Engineer: The target is a globin-sensor domain-containing protein from a Deltaproteobacteria bacterium: MDTIREMMDYVGFGAADGEALQALLPFADPVLPMIADRFYEAIDRSPGARRVFVNDAQIQRLKVSMQIWLRQLLEGPWDTEYWERRRSIGRTHVRVGLPERYMFTAMNLLRAELVDIARKNLHDERAWVTCHAVARVCDLELAVMCSTFMEAHEDQRTKPSRT

The starting minibinder has 79 residues: GELEEMMRTLRTLSLAEVAAVGRLLSIVRQLVATGGTDADAKRRLRERAREISPRAKFVLRVLAERNGANEEIFRIIDQ

The two are predicted to dock like this:
């Protein structure tokens, strides 16, 4: 908790960023299903990422979950409960064996989608401010997810390797 | 069609109005998730929907429909 608050202060994530993200949500909402489709199409093309998924029914549930995840990213509030939910999601990714490098490529895809929405629908200073808010929140999300992978690595170093 | 018209309208709203629509949509989703039984969320939607312009209400209604809103929710938005 204190660490995430410190990181938010470090990047300057504050009320103005929250307002910009919330103002992006109405533009993003109608296209969330298409973003989810594109995201899992990209994963399907990646053998390392694809192999953590079992069947089409699982993928459909994950598309719904990702839309919820994106909606919450834009909606806030970015408080203690919010970040605890994000840590829980990170622990699930560790548990299912997703290689941590794919966390970075996944976030890049989602960031690109949000930047594209902002650029297409907002003008001048609003677009600029919003793209910065997207960058800040996406990097904070990465920092939280990295923490869950690092914690798992520390635990594994005290046990026999499975690789 | 209606989605395209909504998007054009949305681009004309002030930042404050767009943010308000986003917050109201979150309340709508809460109502849908509880089957309309959350009296506090219903009250908040009623109060806040009165504060937005007719153009913002149009945007909210289109988004609400896409998020599973029922006729009761539409009546509250259109008040």

How does it sit?

Analyst: Every structure and outcome here is computed, with nothing measured. The binder's L3, M7, L10, L15, V18, V21 and L63 cover a hydrophobic patch formed by the target's A23, P26, F27 and P30. Around it, binder R11, S26 and N67 hydrogen-bond to target N121, E75 and D29, respectively.

Engineer: In which direction does the binder swap S14P push binding?

Analyst: Upward, as predicted, so it is kept. Neither residue at this loop position touches the target steadily, but the neighboring L13 backbone gains a hydrogen bond to target R126, and binder A19 and R23 meet target Q22. Proline may stiffen the turn into helix 2.

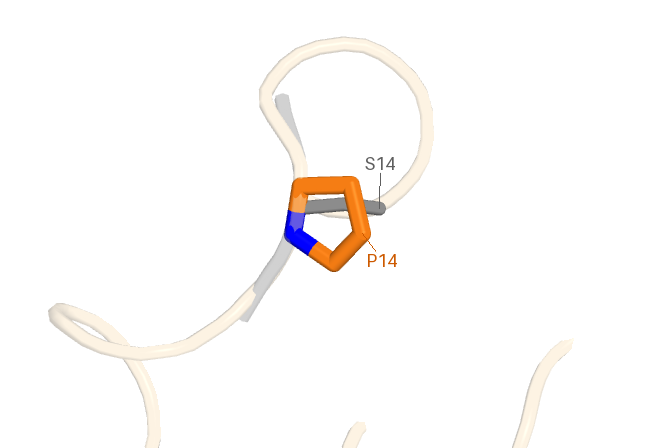
S14P, old side chain gray and new orange, with no target residue (blue in close-ups) near enough to draw. Only one of the repeated predictions is pictured each time, with dashes for its possible hydrogen bonds; the text counts only contacts that most of the models share.

Engineer: Imagine the best design so far with V18L/G22A added. How does its affinity compare?

Analyst: Predicted affinity is higher, and both swaps carry forward. On helix 2, L18 keeps target A23 and trades P26 for F27. A22 rests against target Q22 and L25, which glycine only grazes. Fuller packing and a steadier helix are plausible reasons, though neither swap can take sole credit.

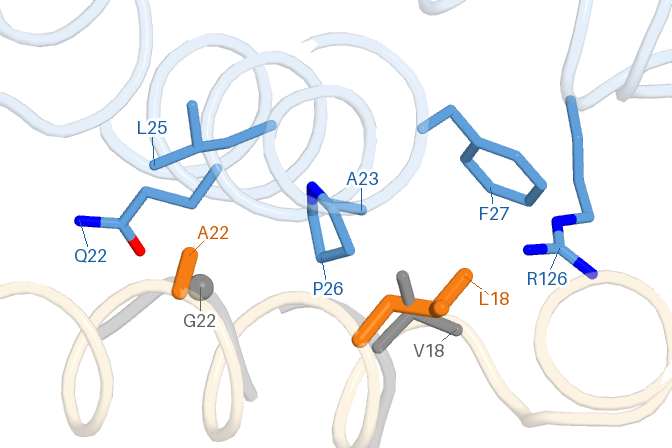
V18L/G22A with target Q22, A23, L25, P26 and F27.

Engineer: My colleague thinks L10A/A22V binds more poorly than the best design so far. Is that true?

Analyst: Yes, the prediction agrees, and the pair is dropped. On helix 1, A10 keeps target F27 but loses P26. V22 adds target P26 and E75, yet its neighbors V21 and R23 lose their packing. The branched valine may crowd helix 2.

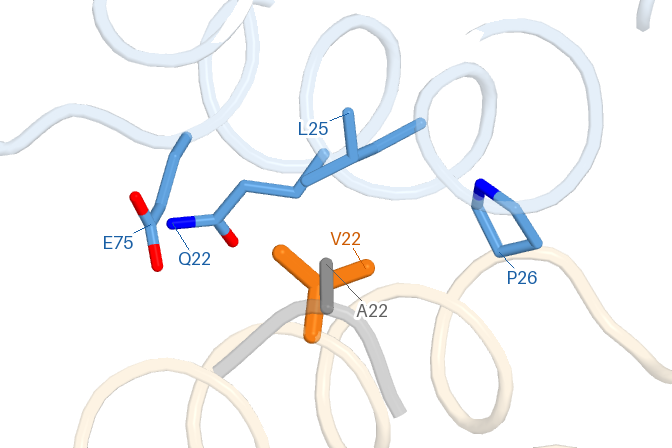
A22V with target Q22, L25, P26 and E75.

Engineer: Does R23V cost us any binding?

Analyst: Yes, the predicted loss is large. R23, on helix 2, lies against target Q22 and hydrogen-bonds to it. Valine hardly reaches and cannot make that bond, which probably matters. Binder M7 and A19 also lose contacts, and arginine stays.

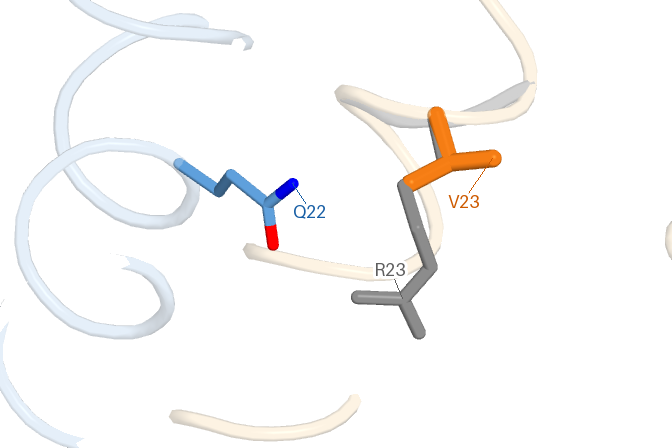
R23V with target Q22.

Engineer: Would ordering L15D/A22G give me a better binder?

Analyst: No, a worse one is predicted. On helix 2, D15 forms a salt bridge with target R126 but gives up leucine's contacts with target E19 and A23. G22 lacks the methyl that meets target Q22 and L25. The new charge pair apparently cannot repay the lost packing.

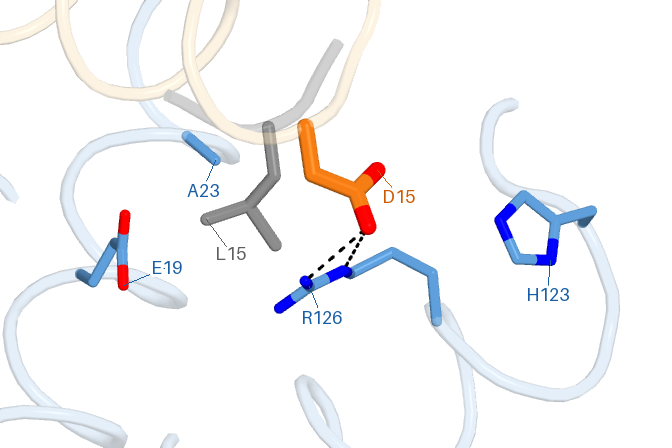
L15D with target E19, A23, H123 and R126.

Engineer: Which way does L10K/L15F move binding?

Analyst: Far downward, in the prediction. K10 still touches target P26 and F27 and adds a hydrogen bond to the P26 backbone, while F15 spreads over target A20, A23, L122 and R126. However, binder L3 and M7 come off target P30 and F27. A charge on the hydrophobic patch, the bulky ring, or both may unsettle helix 1.

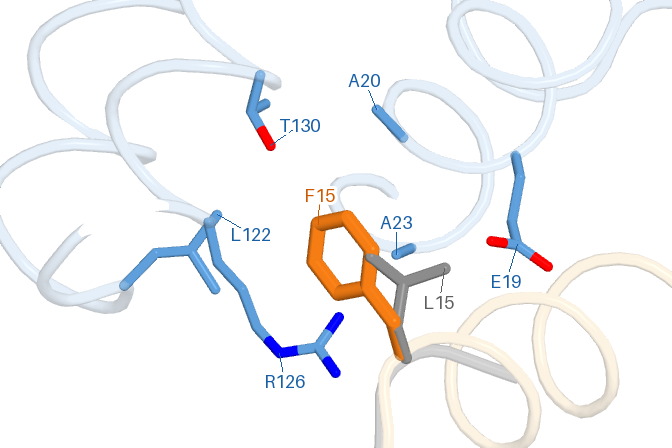
L15F with target E19, A20, A23, L122 and R126.

Engineer: Suppose a variant differs from the best design so far only by A19K/L63F. How does it compare?

Analyst: Its computed affinity is much lower. K19, on helix 2, leaves target Q22 for a salt bridge with E19. F63, on helix 4, adds target D29 to its contacts with P26 and P30. Meanwhile binder A22 and R23 both let go of target Q22, hydrogen bond included. That loss may explain the drop, although this trial does not separate the swaps.

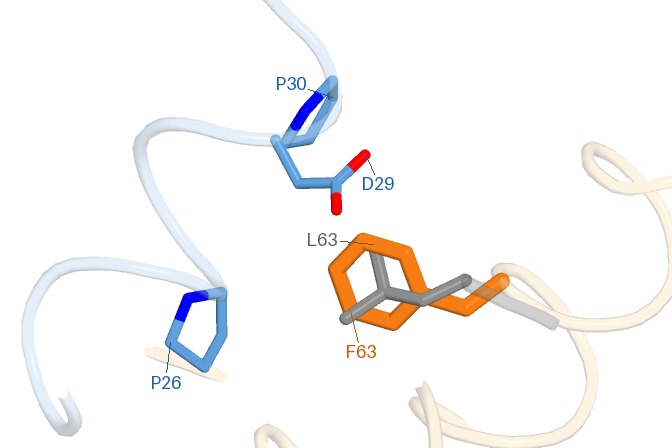
L63F with target P26, D29 and P30.

Engineer: My colleague expects L10A/S26K to weaken binding. Do you agree?

Analyst: No, it is predicted to bind more strongly and becomes the best design so far. Where serine on helix 2 only brushes target E75, K26 lies along it and hydrogen-bonds to the backbone of target G76. A long, positive side chain plausibly suits that acidic spot. A10 again keeps only target F27, while binder R11 gains contacts with target N121 and R126, and L15 shifts from target E19 to L122. L10A appears in both a losing and a winning pair, so its own effect is unclear.

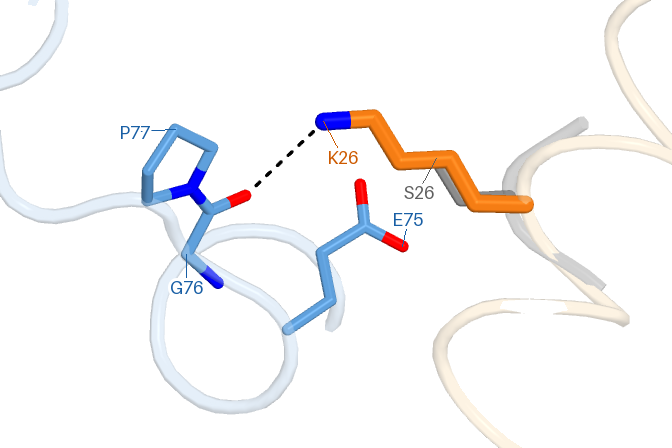
S26K with target E75, G76 and P77.

Engineer: Do we lose anything with A22S/V59I?

Analyst: No, modelled binding holds, but without a gain the pair is not adopted. S22 keeps alanine's contacts with target Q22 and L25 and adds a hydrogen bond to the Q22 backbone, while binder V21 loses target P26. I59, on helix 4, remains marginal to the interface. Serine seems small enough to fit.

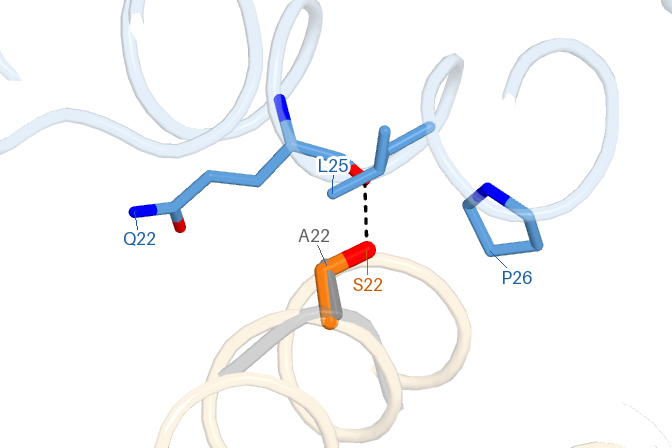
A22S with target Q22, L25 and P26.

Engineer: Would A10W be a better binder to order?

Analyst: No, it is predicted to be far worse. Alanine sits against target F27, whereas with tryptophan the binder cannot be placed reliably. The large ring may not fit, but there are no dependable contacts to confirm that.

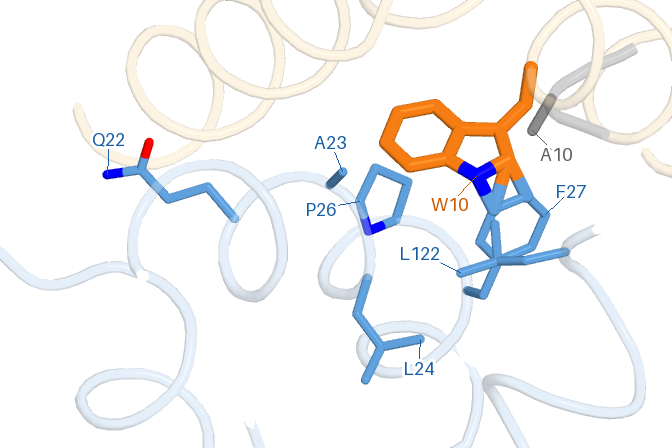
A10W with target A23, L24, P26, F27 and L122.

Engineer: Where does L18W/K26Q send binding?

Analyst: Steeply downward, by prediction, and the binding arrangement becomes uncertain. Beforehand, L18 nestles among target A23, P26 and F27, and K26 reaches target E75 and G76. Tryptophan may overfill the first site, and glutamine removes a charge at the second. Either could be responsible.

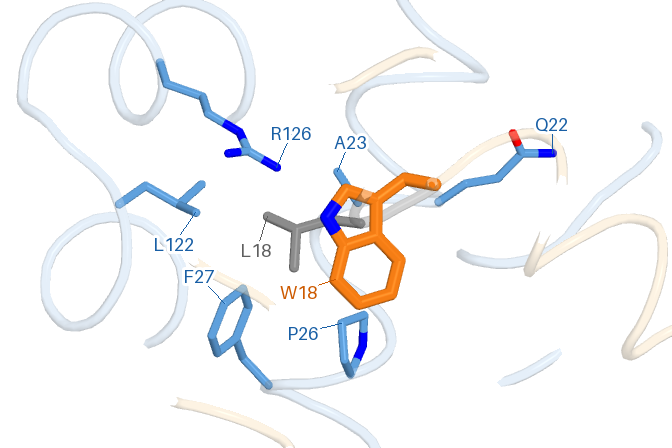
L18W with target Q22, A23, P26, F27, L122 and R126.

Engineer: Picture the best design so far with just L15A/G36A. What happens to affinity?

Analyst: Expected affinity is comparable, and neither swap is kept. A15 retains target R126 but loses A23 and L122, and binder R11 and V21 each lose a contact. Binder position 36, in a loop, has no steady contact either way. Leucine's bulk at position 15 appears dispensable.

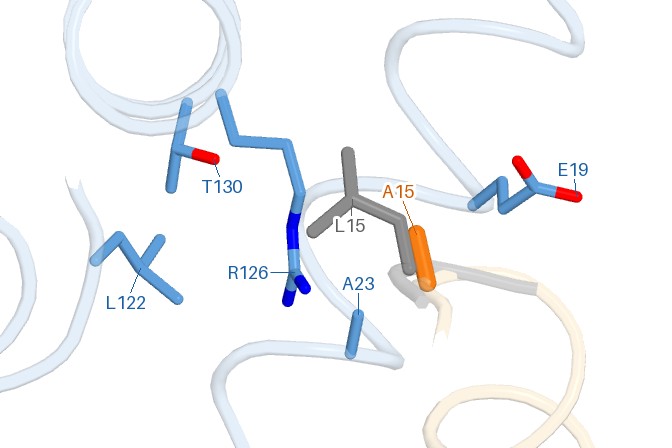
L15A with target E19, A23, L122 and R126.

Engineer: Is my colleague right that D40E binds more poorly?

Analyst: No, predicted binding is comparable, and D40 stays. This swap on helix 3 preserves the charge, and neither side chain makes lasting contact with the target.

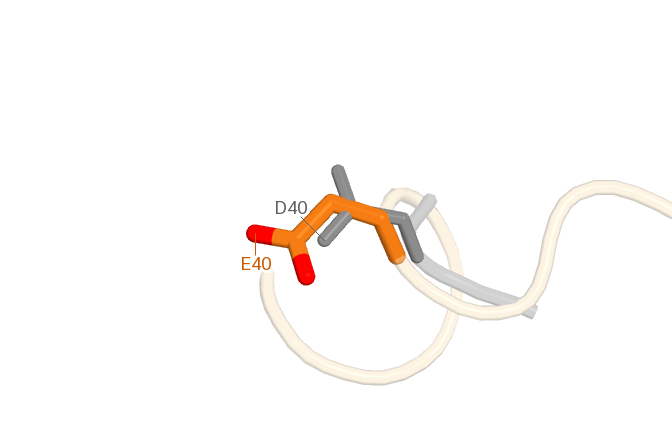
D40E, with no target residue close enough to draw.

Engineer: Is there a binding cost to A10L/A22G?

Analyst: Yes, computed binding falls, so both alanines remain. L10 regains target P26, but G22 only skims target Q22 and L25. Binder M7 also loses target F27, and R11 loses contacts with target N121 and R126. Both trials that restore G22 fare worse, which points toward alanine there, though each includes another swap.

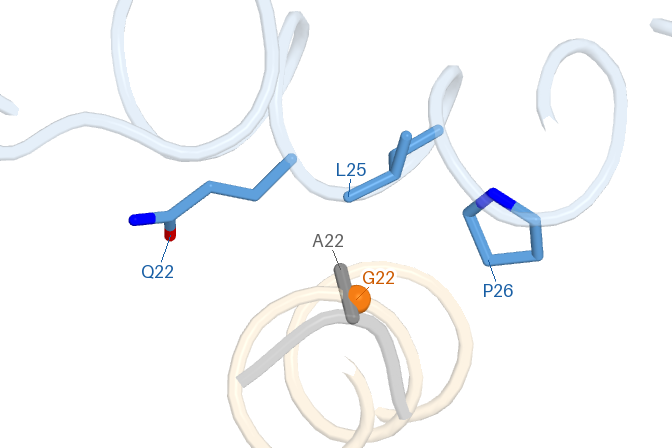
A22G with target Q22, L25 and P26.

Engineer: Would ordering M6G/R23N improve on what I have?

Analyst: No, the prediction is an equivalent binder, so nothing changes. On helix 1, G6 gives up only glancing contact with target P26 and P30. N23 loses arginine's packing but keeps a hydrogen bond to target Q22. Set beside R23V, this suggests the bond matters more than length or charge.

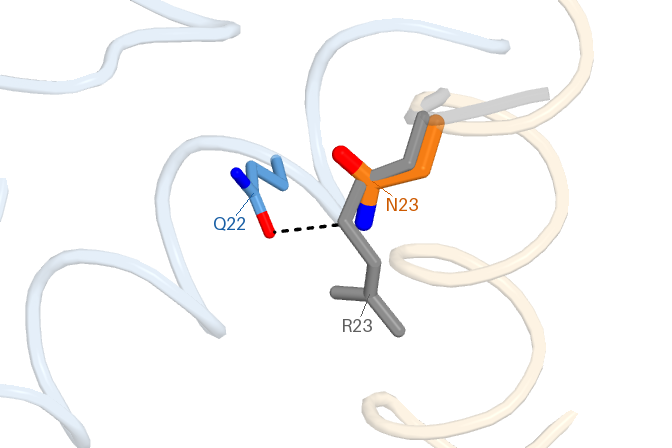
R23N with target Q22.

Engineer: In which direction does V59I alone push binding?

Analyst: Nowhere; predicted binding stays put, and valine is retained. Both side chains scarcely reach target P26, so the extra carbon probably has little to engage. Binder L15 picks up target A20 without evident benefit.

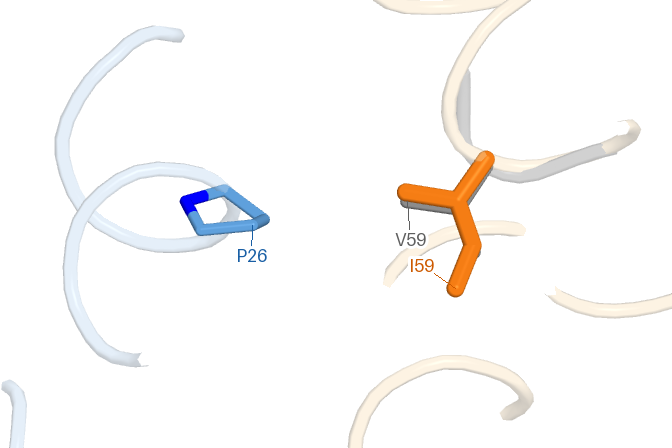
V59I with target P26.

Engineer: Which design comes out best overall?

Analyst: The one carrying L10A/S14P/V18L/G22A/S26K. It has a confidently modelled interface and is predicted to bind far better than the start: GELEEMMRTARTLPLAELAAVARLLKIVRQLVATGGTDADAKRRLRERAREISPRAKFVLRVLAERNGANEEIFRIIDQ

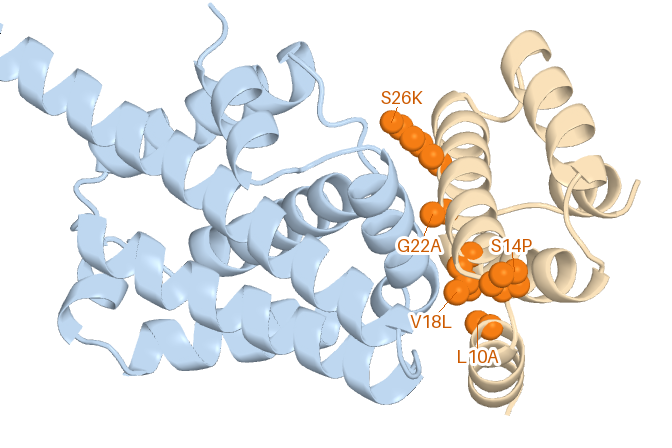
The final complex, target pale blue and binder pale orange, with side chains that differ from the start as orange spheres.

Engineer: What does this target want from a binder?

Analyst: The predictions favor closely fitted nonpolar side chains over target A23, P26, F27 and P30, supplied by binder L3, M7, A10, L18, V21 and L63. They favor proline at binder position 14 and a small residue at 22, alanine or serine, against target Q22 and L25.

Around that core, they favor a hydrogen-bonding side chain at binder position 23 for target Q22 and, in combination with A10, lysine at 26 for target E75 and G76. Binder R11, R29, R66 and N67 also make polar contacts, but no trial varies them.

They disfavor tryptophan at binder position 10 and valine at 23. From paired swaps, and so less certainly, they also disfavor aromatic bulk at 15, 18 or 63, lysine at 10, glycine or valine at 22, and salt bridges gained at the expense of existing packing.